The target is an SRPBCC family protein from a Hydrogenedentes bacterium.

Target sequence: MARYSGEHTETFTVNAPIETAKAHFSNLETIATHYGDVKQWKKVRSDTLRLVLEPRTEIGVTFNGEHSCKWTFTSDNVLEWKSVGKGNMHSEGIATFTSVGKNKTRIEYTERMDCEMEVNFLVARLISPVVARQIRDGVKSYLERMRDALPRK

Starting minibinder sequence: SYDELEEKLSKMSKEEILKMLREILDFVLSVLDKNGGKLDEEAEEIIDRAMGYAEFIVAYLLKEYGSQGVLDVLRDFAERLARR

This is the structural model for those sequences.
Amino acid sequence: MARYSGEHTETFTVNAPIETAKAHFSNLETIATHYGDVKQWKKVRSDTLRLVLEPRTEIGVTFNGEHSCKWTFTSDNVLEWKSVGKGNMHSEGIATFTSVGKNKTRIEYTERMDCEMEVNFLVARLISPVVARQIRDGVKSYLERMRDALPRK
Amino acid sequence: SYDELEEKLSKMSKEEILKMLREILDFVLSVLDKNGGKLDEEAEEIIDRAMGYAEFIVAYLLKEYGSQGVLDVLRDFAERLARR
Repeated sequence: MARYSGEHTETFTVNAPIETAKAHFSNLETIATHYGDVKQWKKVRSDTLRLVLEPRTEIGVTFNGEHSCKWTFTSDNVLEWKSVGKGNMHSEGIATFTSVGKNKTRIEYTERMDCEMEVNFLVARLISPVVARQIRDGVKSYLERMRDALPRK
Repeated sequence: SYDELEEKLSKMSKEEILKMLREILDFVLSVLDKNGGKLDEEAEEIIDRAMGYAEFIVAYLLKEYGSQGVLDVLRDFAERLARR
């Protein structure tokens, strides 16, 4: 069992009031439907989502990602999340919301994801940067889908 | 040193670098095959050094050219290891 890490940091602006942006990026149903490649999901508590991903095969390695993740506003404009309980994915992140106009909010978003996989030990030495790139690209694509789902006015 | 390797790589085309990577990984496989799965200390050191070069080259290719081509080489290596 090898563990691989990736992370993505992005600062972007959305055309919405801060409370609208906060609600959108913290809504568990919205998160689940835009997460990408989700086979099934369940809101297991008011703040906790269980996610089971579609199988993904890369470089002859199949990954069946699964985790529960808990989102919490640790202050008025700071959302933090962390994987909890059982799983082979371990997410951790923070989003900071700043009003920059009546209908304009800046979001500073950082997510780190660790994935556990069974791979041959020689393959394991070579794929770390590949997995890191794929995690970064996955977060970037998620953010694009989330931005696109937010009303722009 | 890896500085010297990086300078050499900077003068090569993407295709030449991919060929070098394949050759290194082919060499690793050949060492594994000769020893029938039993590796003495000398063979382990040879494989470790070759894999160090391969790691550097993969990181270089991803940085300079993205994942295209690299994934095919790594997939072939993984499949060949699995068939042993």

All structures and binding outcomes described here are computed predictions, not measurements.

## Mutant 1: L62→D and S67→P

The binder receives L62→D in helix 3 and S67→P in helix 4, and computed binding goes up. L62 lies against target P129 and V130. The aspartate keeps V130, gives up P129 and forms a salt bridge with target R133. P67 grazes V130 and R133, where serine has no lasting contact. The new charge pair is a plausible source of the gain, though proline may contribute. This mutant becomes the parent sequence.

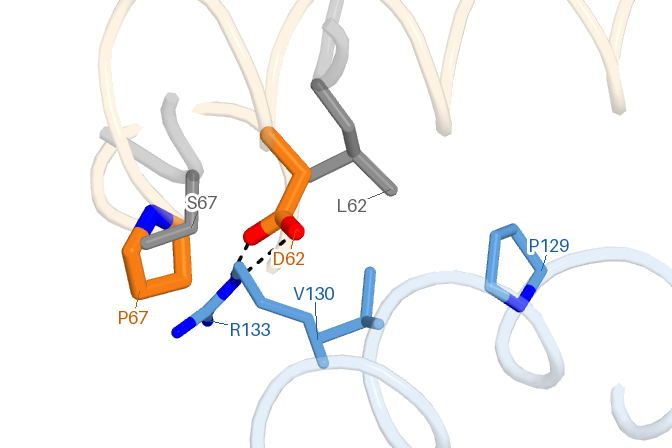
L62→D and S67→P beside target P129, V130 and R133, with old side chains gray, new ones orange and target residues blue. Each close-up shows one of several predicted models, with close polar atoms joined by dashes; the text follows the consensus of the predictions, so the two can differ.

## Mutant 2: D48→S and L71→F

Combining D48→S in helix 3 with L71→F in helix 4 leaves computed binding about level. Serine gives up the salt bridge to target R125, while phenylalanine settles against target E58, I59 and V130, which leucine only brushes. A loss and a gain may be cancelling. Neither change is kept.

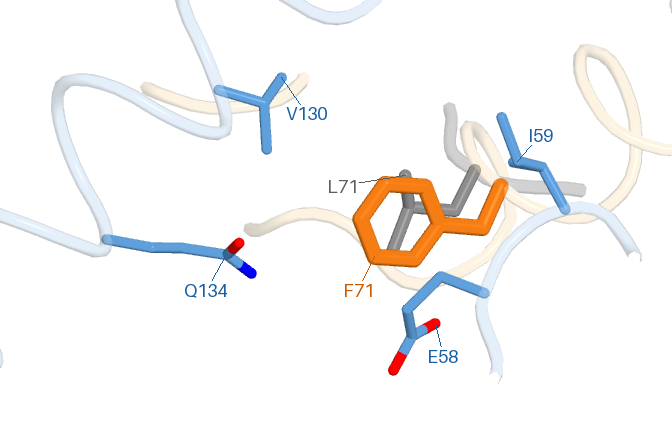
L71→F with target E58, I59, V130 and Q134.

## Mutant 3: D48→S and G52→D

The predicted effect of D48→S with G52→D is neutral. The salt bridge to target R125 moves one turn along helix 3, from position 48 to 52. One carboxylate seems able to stand in for the other, and the parent sequence stays.

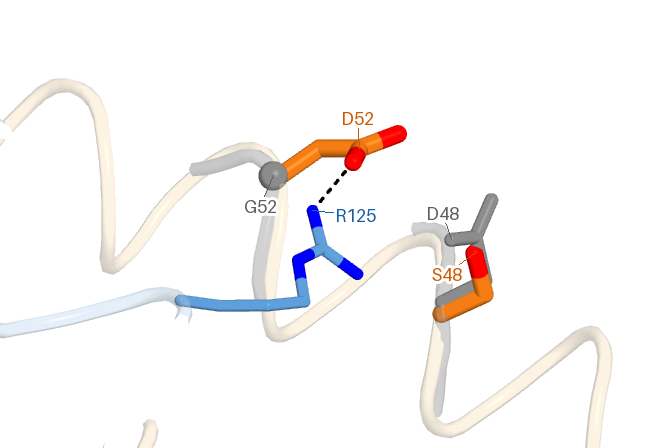
D48→S and G52→D around target R125.

## Mutant 4: L25→D and A78→D

With L25→D in helix 2 and A78→D in helix 4, the modelled interaction gets much weaker. In the parent sequence, L25 meets target L126 and A78 meets target V123. The mutant cannot be placed reliably on the target, so its contacts are unknown. Burying charges against these hydrophobic residues is probably costly, and both changes are dropped.

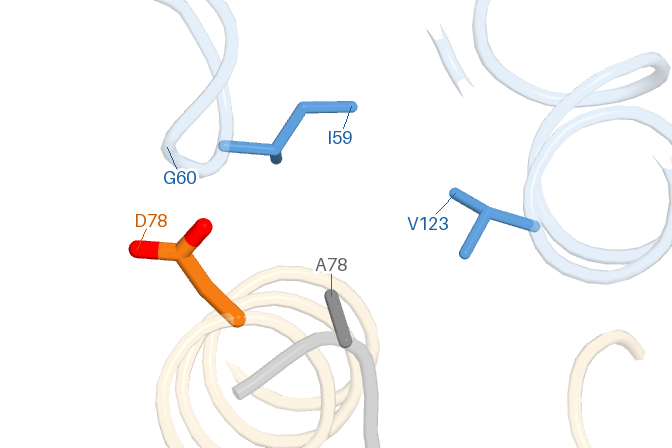
A78→D with target I59, G60 and V123.

## Mutant 5: V58→I and A78→L

The mutant carrying V58→I in helix 3 and A78→L is inferior by the score and is set aside. Binder position 58 still touches target L126, and 78 still touches target V123, so the contacts do not explain the loss. There may be too little room for one or both larger side chains.

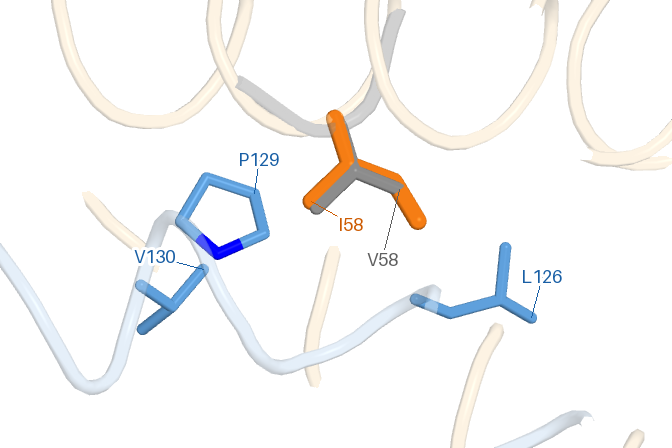
V58→I near target L126, P129 and V130.

## Mutant 6: S30→K and D62→L

After S30→K in helix 2 and D62→L, computed binding goes down. Neither residue at position 30 engages the target. The restored leucine touches target P129, V130 and R133 and makes a backbone hydrogen bond with R133, but cannot form the salt bridge. Binder V58 and L74 also lose target L126 and I127, respectively. Position 62 is the likelier cause, and the parent sequence stands.

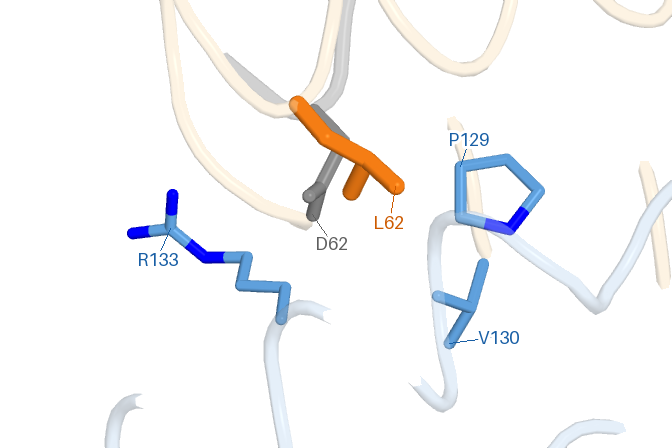
D62→L beside target P129, V130 and R133.

## Mutant 7: P67→D and R75→I

P67→D and R75→I, both in helix 4, have a negative predicted effect. D67 replaces proline's light touch with a salt bridge to target R133 and a hydrogen bond to target Q134, while I75 keeps arginine's contact with target I59. Added polar contacts need not pay off: D67 might compete with binder D62 for R133, or proline might shape the helix better. Neither change carries forward.

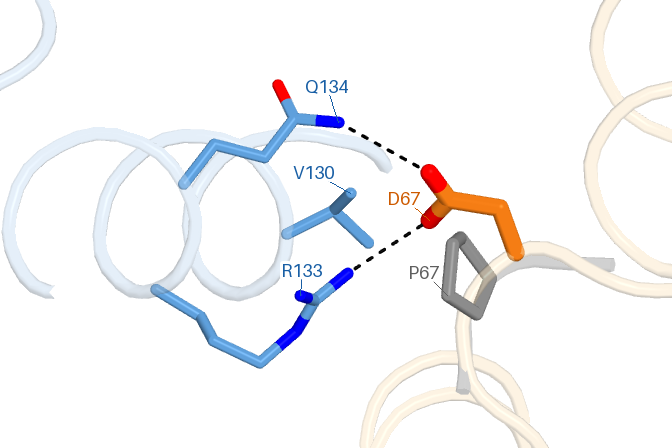
P67→D with target V130, R133 and Q134.

## Mutant 8: D62→L and R75→F

When D62→L accompanies R75→F, computed binding drops sharply. F75 retains target I59 and also reaches G60, but the salt bridge to target R133 disappears again. Binder V58 and A59 lose target L126 and P129, suggesting that D62 helps seat this stretch of helix 3. The mutant is discarded.

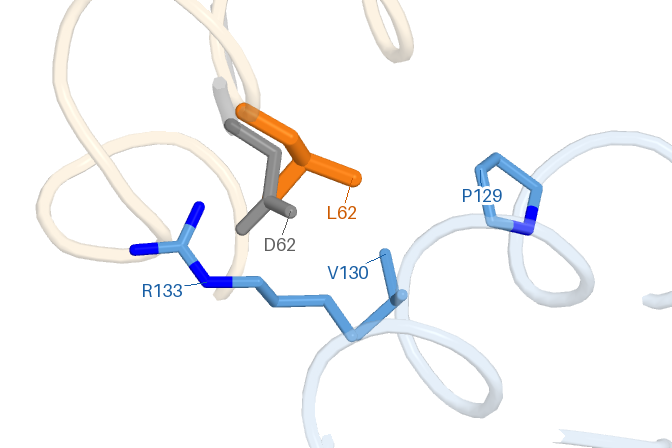
D62→L among target P129, V130 and R133.

## Mutant 9: Y53→K and R75→F

Y53→K in helix 3 plus R75→F leaves the modelled interaction essentially unchanged, and the parent sequence remains. Position 53 has no stable target contact either way, and F75 again adds target G60 to I59. The ring appears tolerated, which points to D62→L as the main liability in mutant 8.

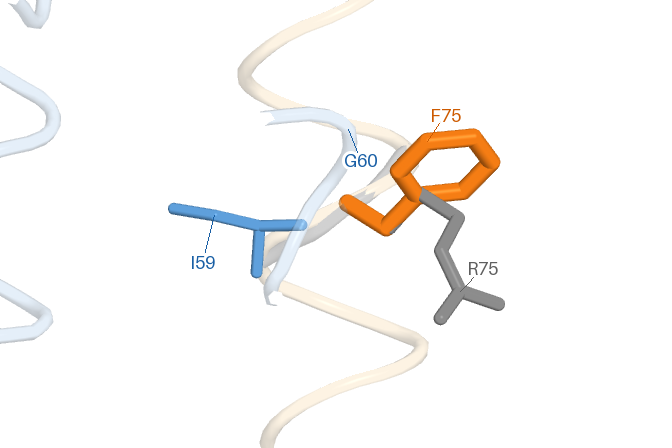
R75→F beside target I59 and G60.

## Mutant 10: L71→E and R75→H

With L71→E and R75→H, the modelled interaction gets weaker. E71 rests against target I59, but H75 leaves that residue and only skims target G60. Binder A78 also loses target V123. Poorer packing may be responsible, as may an acid placed near target E58. Both changes are left behind.

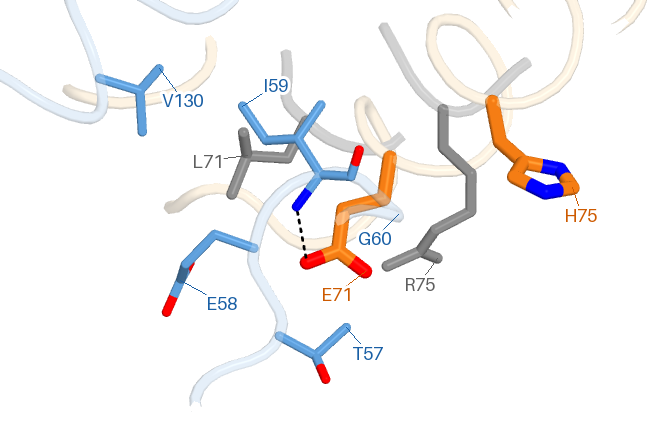
L71→E and R75→H with target T57, E58, I59, G60 and V130.

## Mutant 11: D62→L and R75→Y

The pairing of D62→L and R75→Y is far inferior by the score and is not kept. Tyrosine, like phenylalanine, lies against target I59 and G60. As in mutant 8, the salt bridge to target R133 goes, along with contacts made by binder V58 and A59. Losses with different companion changes strengthen the case for aspartate at 62.

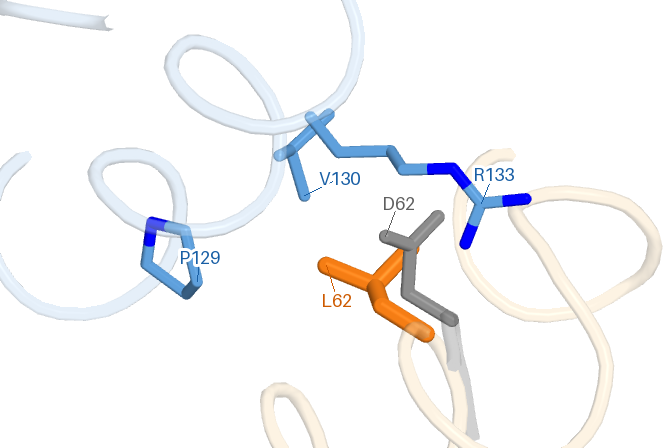
D62→L shown with target P129, V130 and R133.

## Mutant 12: L74→R and A78→I

For L74→R and A78→I in helix 4, the predicted effect is strongly negative. L74 contacts target L126 and I127, whereas arginine contacts target I59 and L126. I78 keeps target V123 and adds I59. A charge amid hydrophobic residues, crowding at 78, or both could account for the result. The parent sequence is retained.

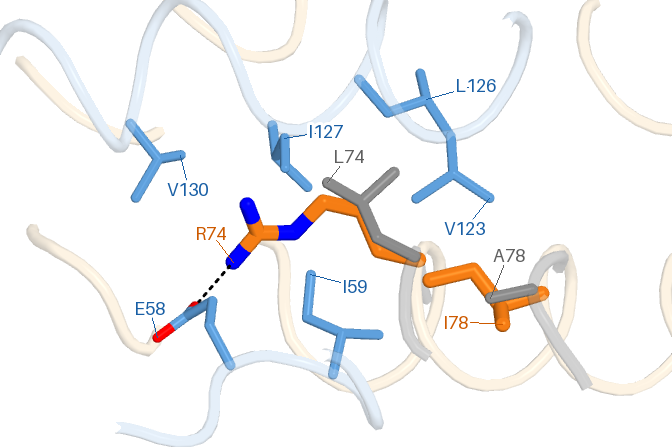
L74→R and A78→I with target E58, I59, V123, L126, I127 and V130.

## Mutant 13: L74→A and R75→V

With L74→A and R75→V, the modelled interaction gets stronger. Alanine trades leucine's close contact with target L126 and I127 for a glancing one, and valine maintains the contact with target I59. Across in helix 3, binder E55 now lies against target R125 and V58 against target P129. Smaller side chains on helix 4 may let its neighbor settle more closely, although neither change is tested alone. This is the new parent sequence.

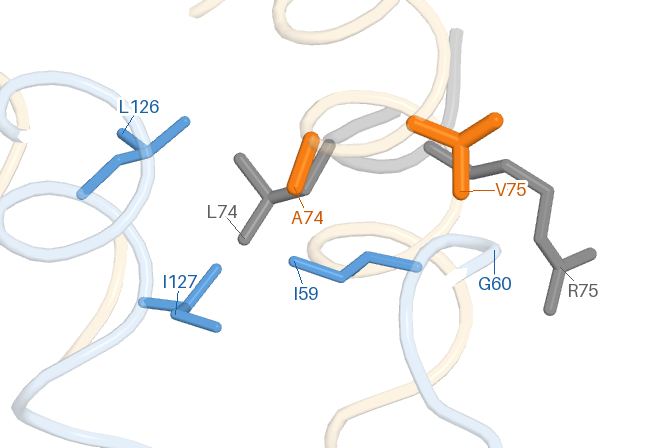
L74→A and R75→V near target I59, G60, L126 and I127.

## Mutant 14: A54→K and A78→E

A54→K in helix 3 and A78→E send computed binding steeply down. The alanines sit by target L126 and V123, respectively, but neither replacement holds a target contact, and the binder adopts a different orientation. Long, charged side chains probably fit poorly against this nonpolar surface. Both changes are dropped.

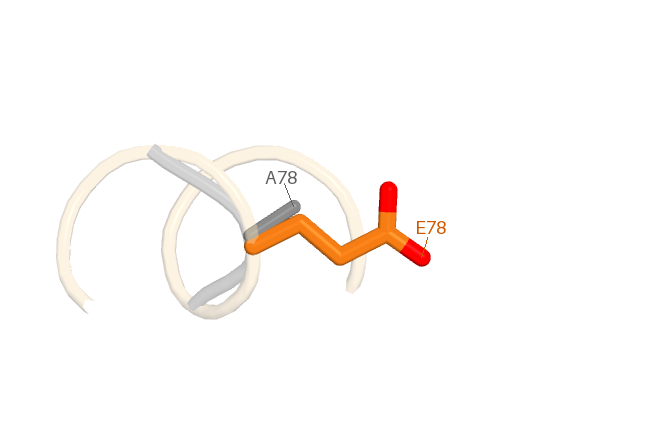
A78→E with the old binder laid onto the new pose, and no target residue near enough to draw.

## Mutant 15: D48→S and G52→D

On the updated parent sequence, D48→S and G52→D come out about equal by the score and are not adopted. S48 hydrogen bonds to target R125, while D52 takes over the salt bridge. As in mutant 3, relocating the charge seems to be an even trade.

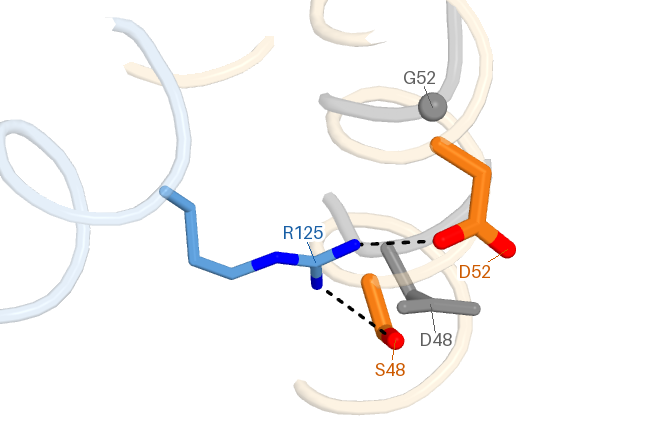
D48→S and G52→D beside target R125.

## Mutant 16: D48→E and F77→A

D48→E together with F77→A in helix 4 makes the modelled interaction far weaker. Glutamate preserves the salt bridge to target R125, though not the backbone hydrogen bond. F77 spans target L122, V123 and L126, while alanine scarcely reaches L126, and binder M51 and A78 lose contacts too. Removing the ring likely hollows out the hydrophobic center of the interface. The parent sequence stays.

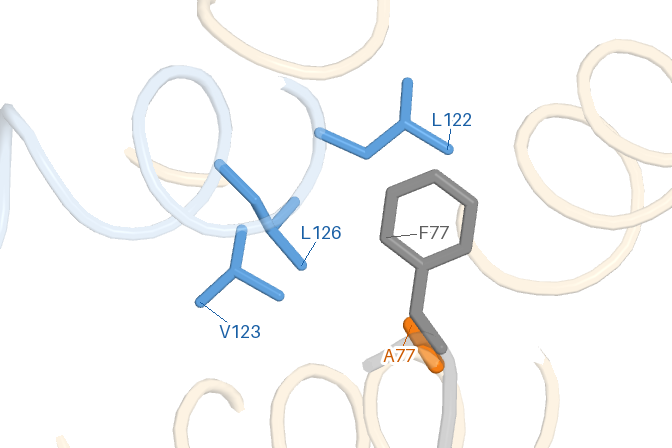
F77→A with target L122, V123 and L126.

## Mutant 17: G52→D and L71→F

The predicted effect of G52→D with L71→F is positive. Where glycine hardly meets target R125, D52 forms a salt bridge, and D48 keeps its own despite losing a backbone hydrogen bond. F71 replaces leucine's faint contacts with firm ones to target E58, I59 and V130. Each change is neutral alongside D48→S, so losing D48 may mask a benefit, but their separate shares are unknown. Both enter the parent sequence.

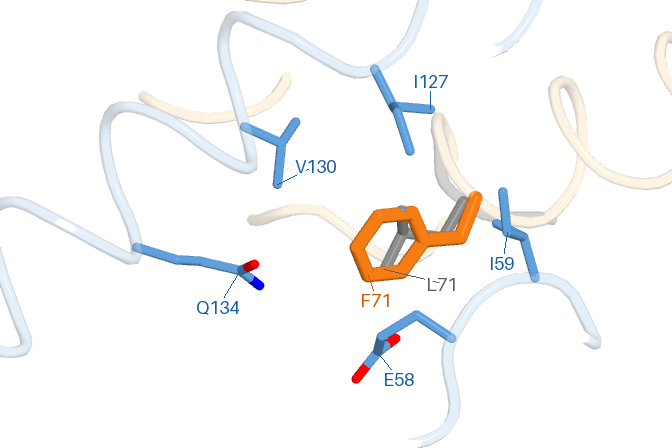
L71→F among target E58, I59, I127, V130 and Q134.

## Mutant 18: D52→E and V58→F

Following D52→E and V58→F, computed binding goes down by a wide margin. Glutamate has the same charge as aspartate yet loses the salt bridge to target R125. F58 keeps target L126 but exchanges P129 for I127 and V130, while binder E55, D62 and P67 lose packing contacts. The ring may be wedging the surfaces apart. Neither change is kept.

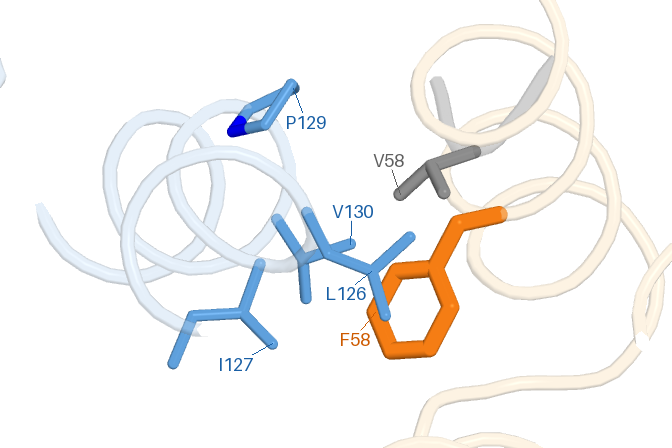
V58→F with target L126, I127, P129 and V130.

## The resulting design

Mutant 17 is the best overall, far superior to the start by the score, and its interface is predicted with confidence. It carries G52→D, L62→D, S67→P, L71→F, L74→A and R75→V.

Final sequence: SYDELEEKLSKMSKEEILKMLREILDFVLSVLDKNGGKLDEEAEEIIDRAMDYAEFIVAYLDKEYGPQGVFDVAVDFAERLARR

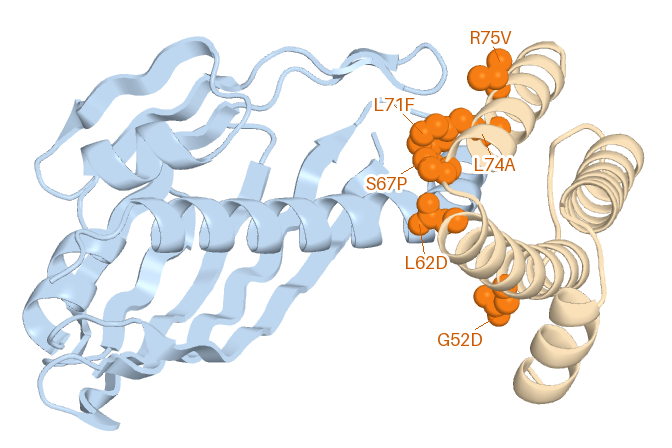
The final complex, with the target pale blue, the binder pale orange and side chains that differ from the start as orange spheres.

## What the predictions favor

The predictions favor a hydrophobic center with acidic residues alongside it. Binder L25, M51, V58, F77, A78 and L81 cover target L122, V123 and L126, and the large ring at 77 appears especially valuable. Binder D48, D52 and E55 pair with target R125, and D62 with target R133. Nearby, P67 and an aromatic F71 meet target V130, while F71 and V75 cover target I59.

Compact side chains are favored at binder positions 54, 58 and 78, as is alanine at 74 together with valine at 75. Since the changes come in pairs, individual preferences remain inferences. The predictions argue against placing charges in the hydrophobic center, enlarging V58 or A78, trimming F77, or trading the aspartate at 62 for leucine.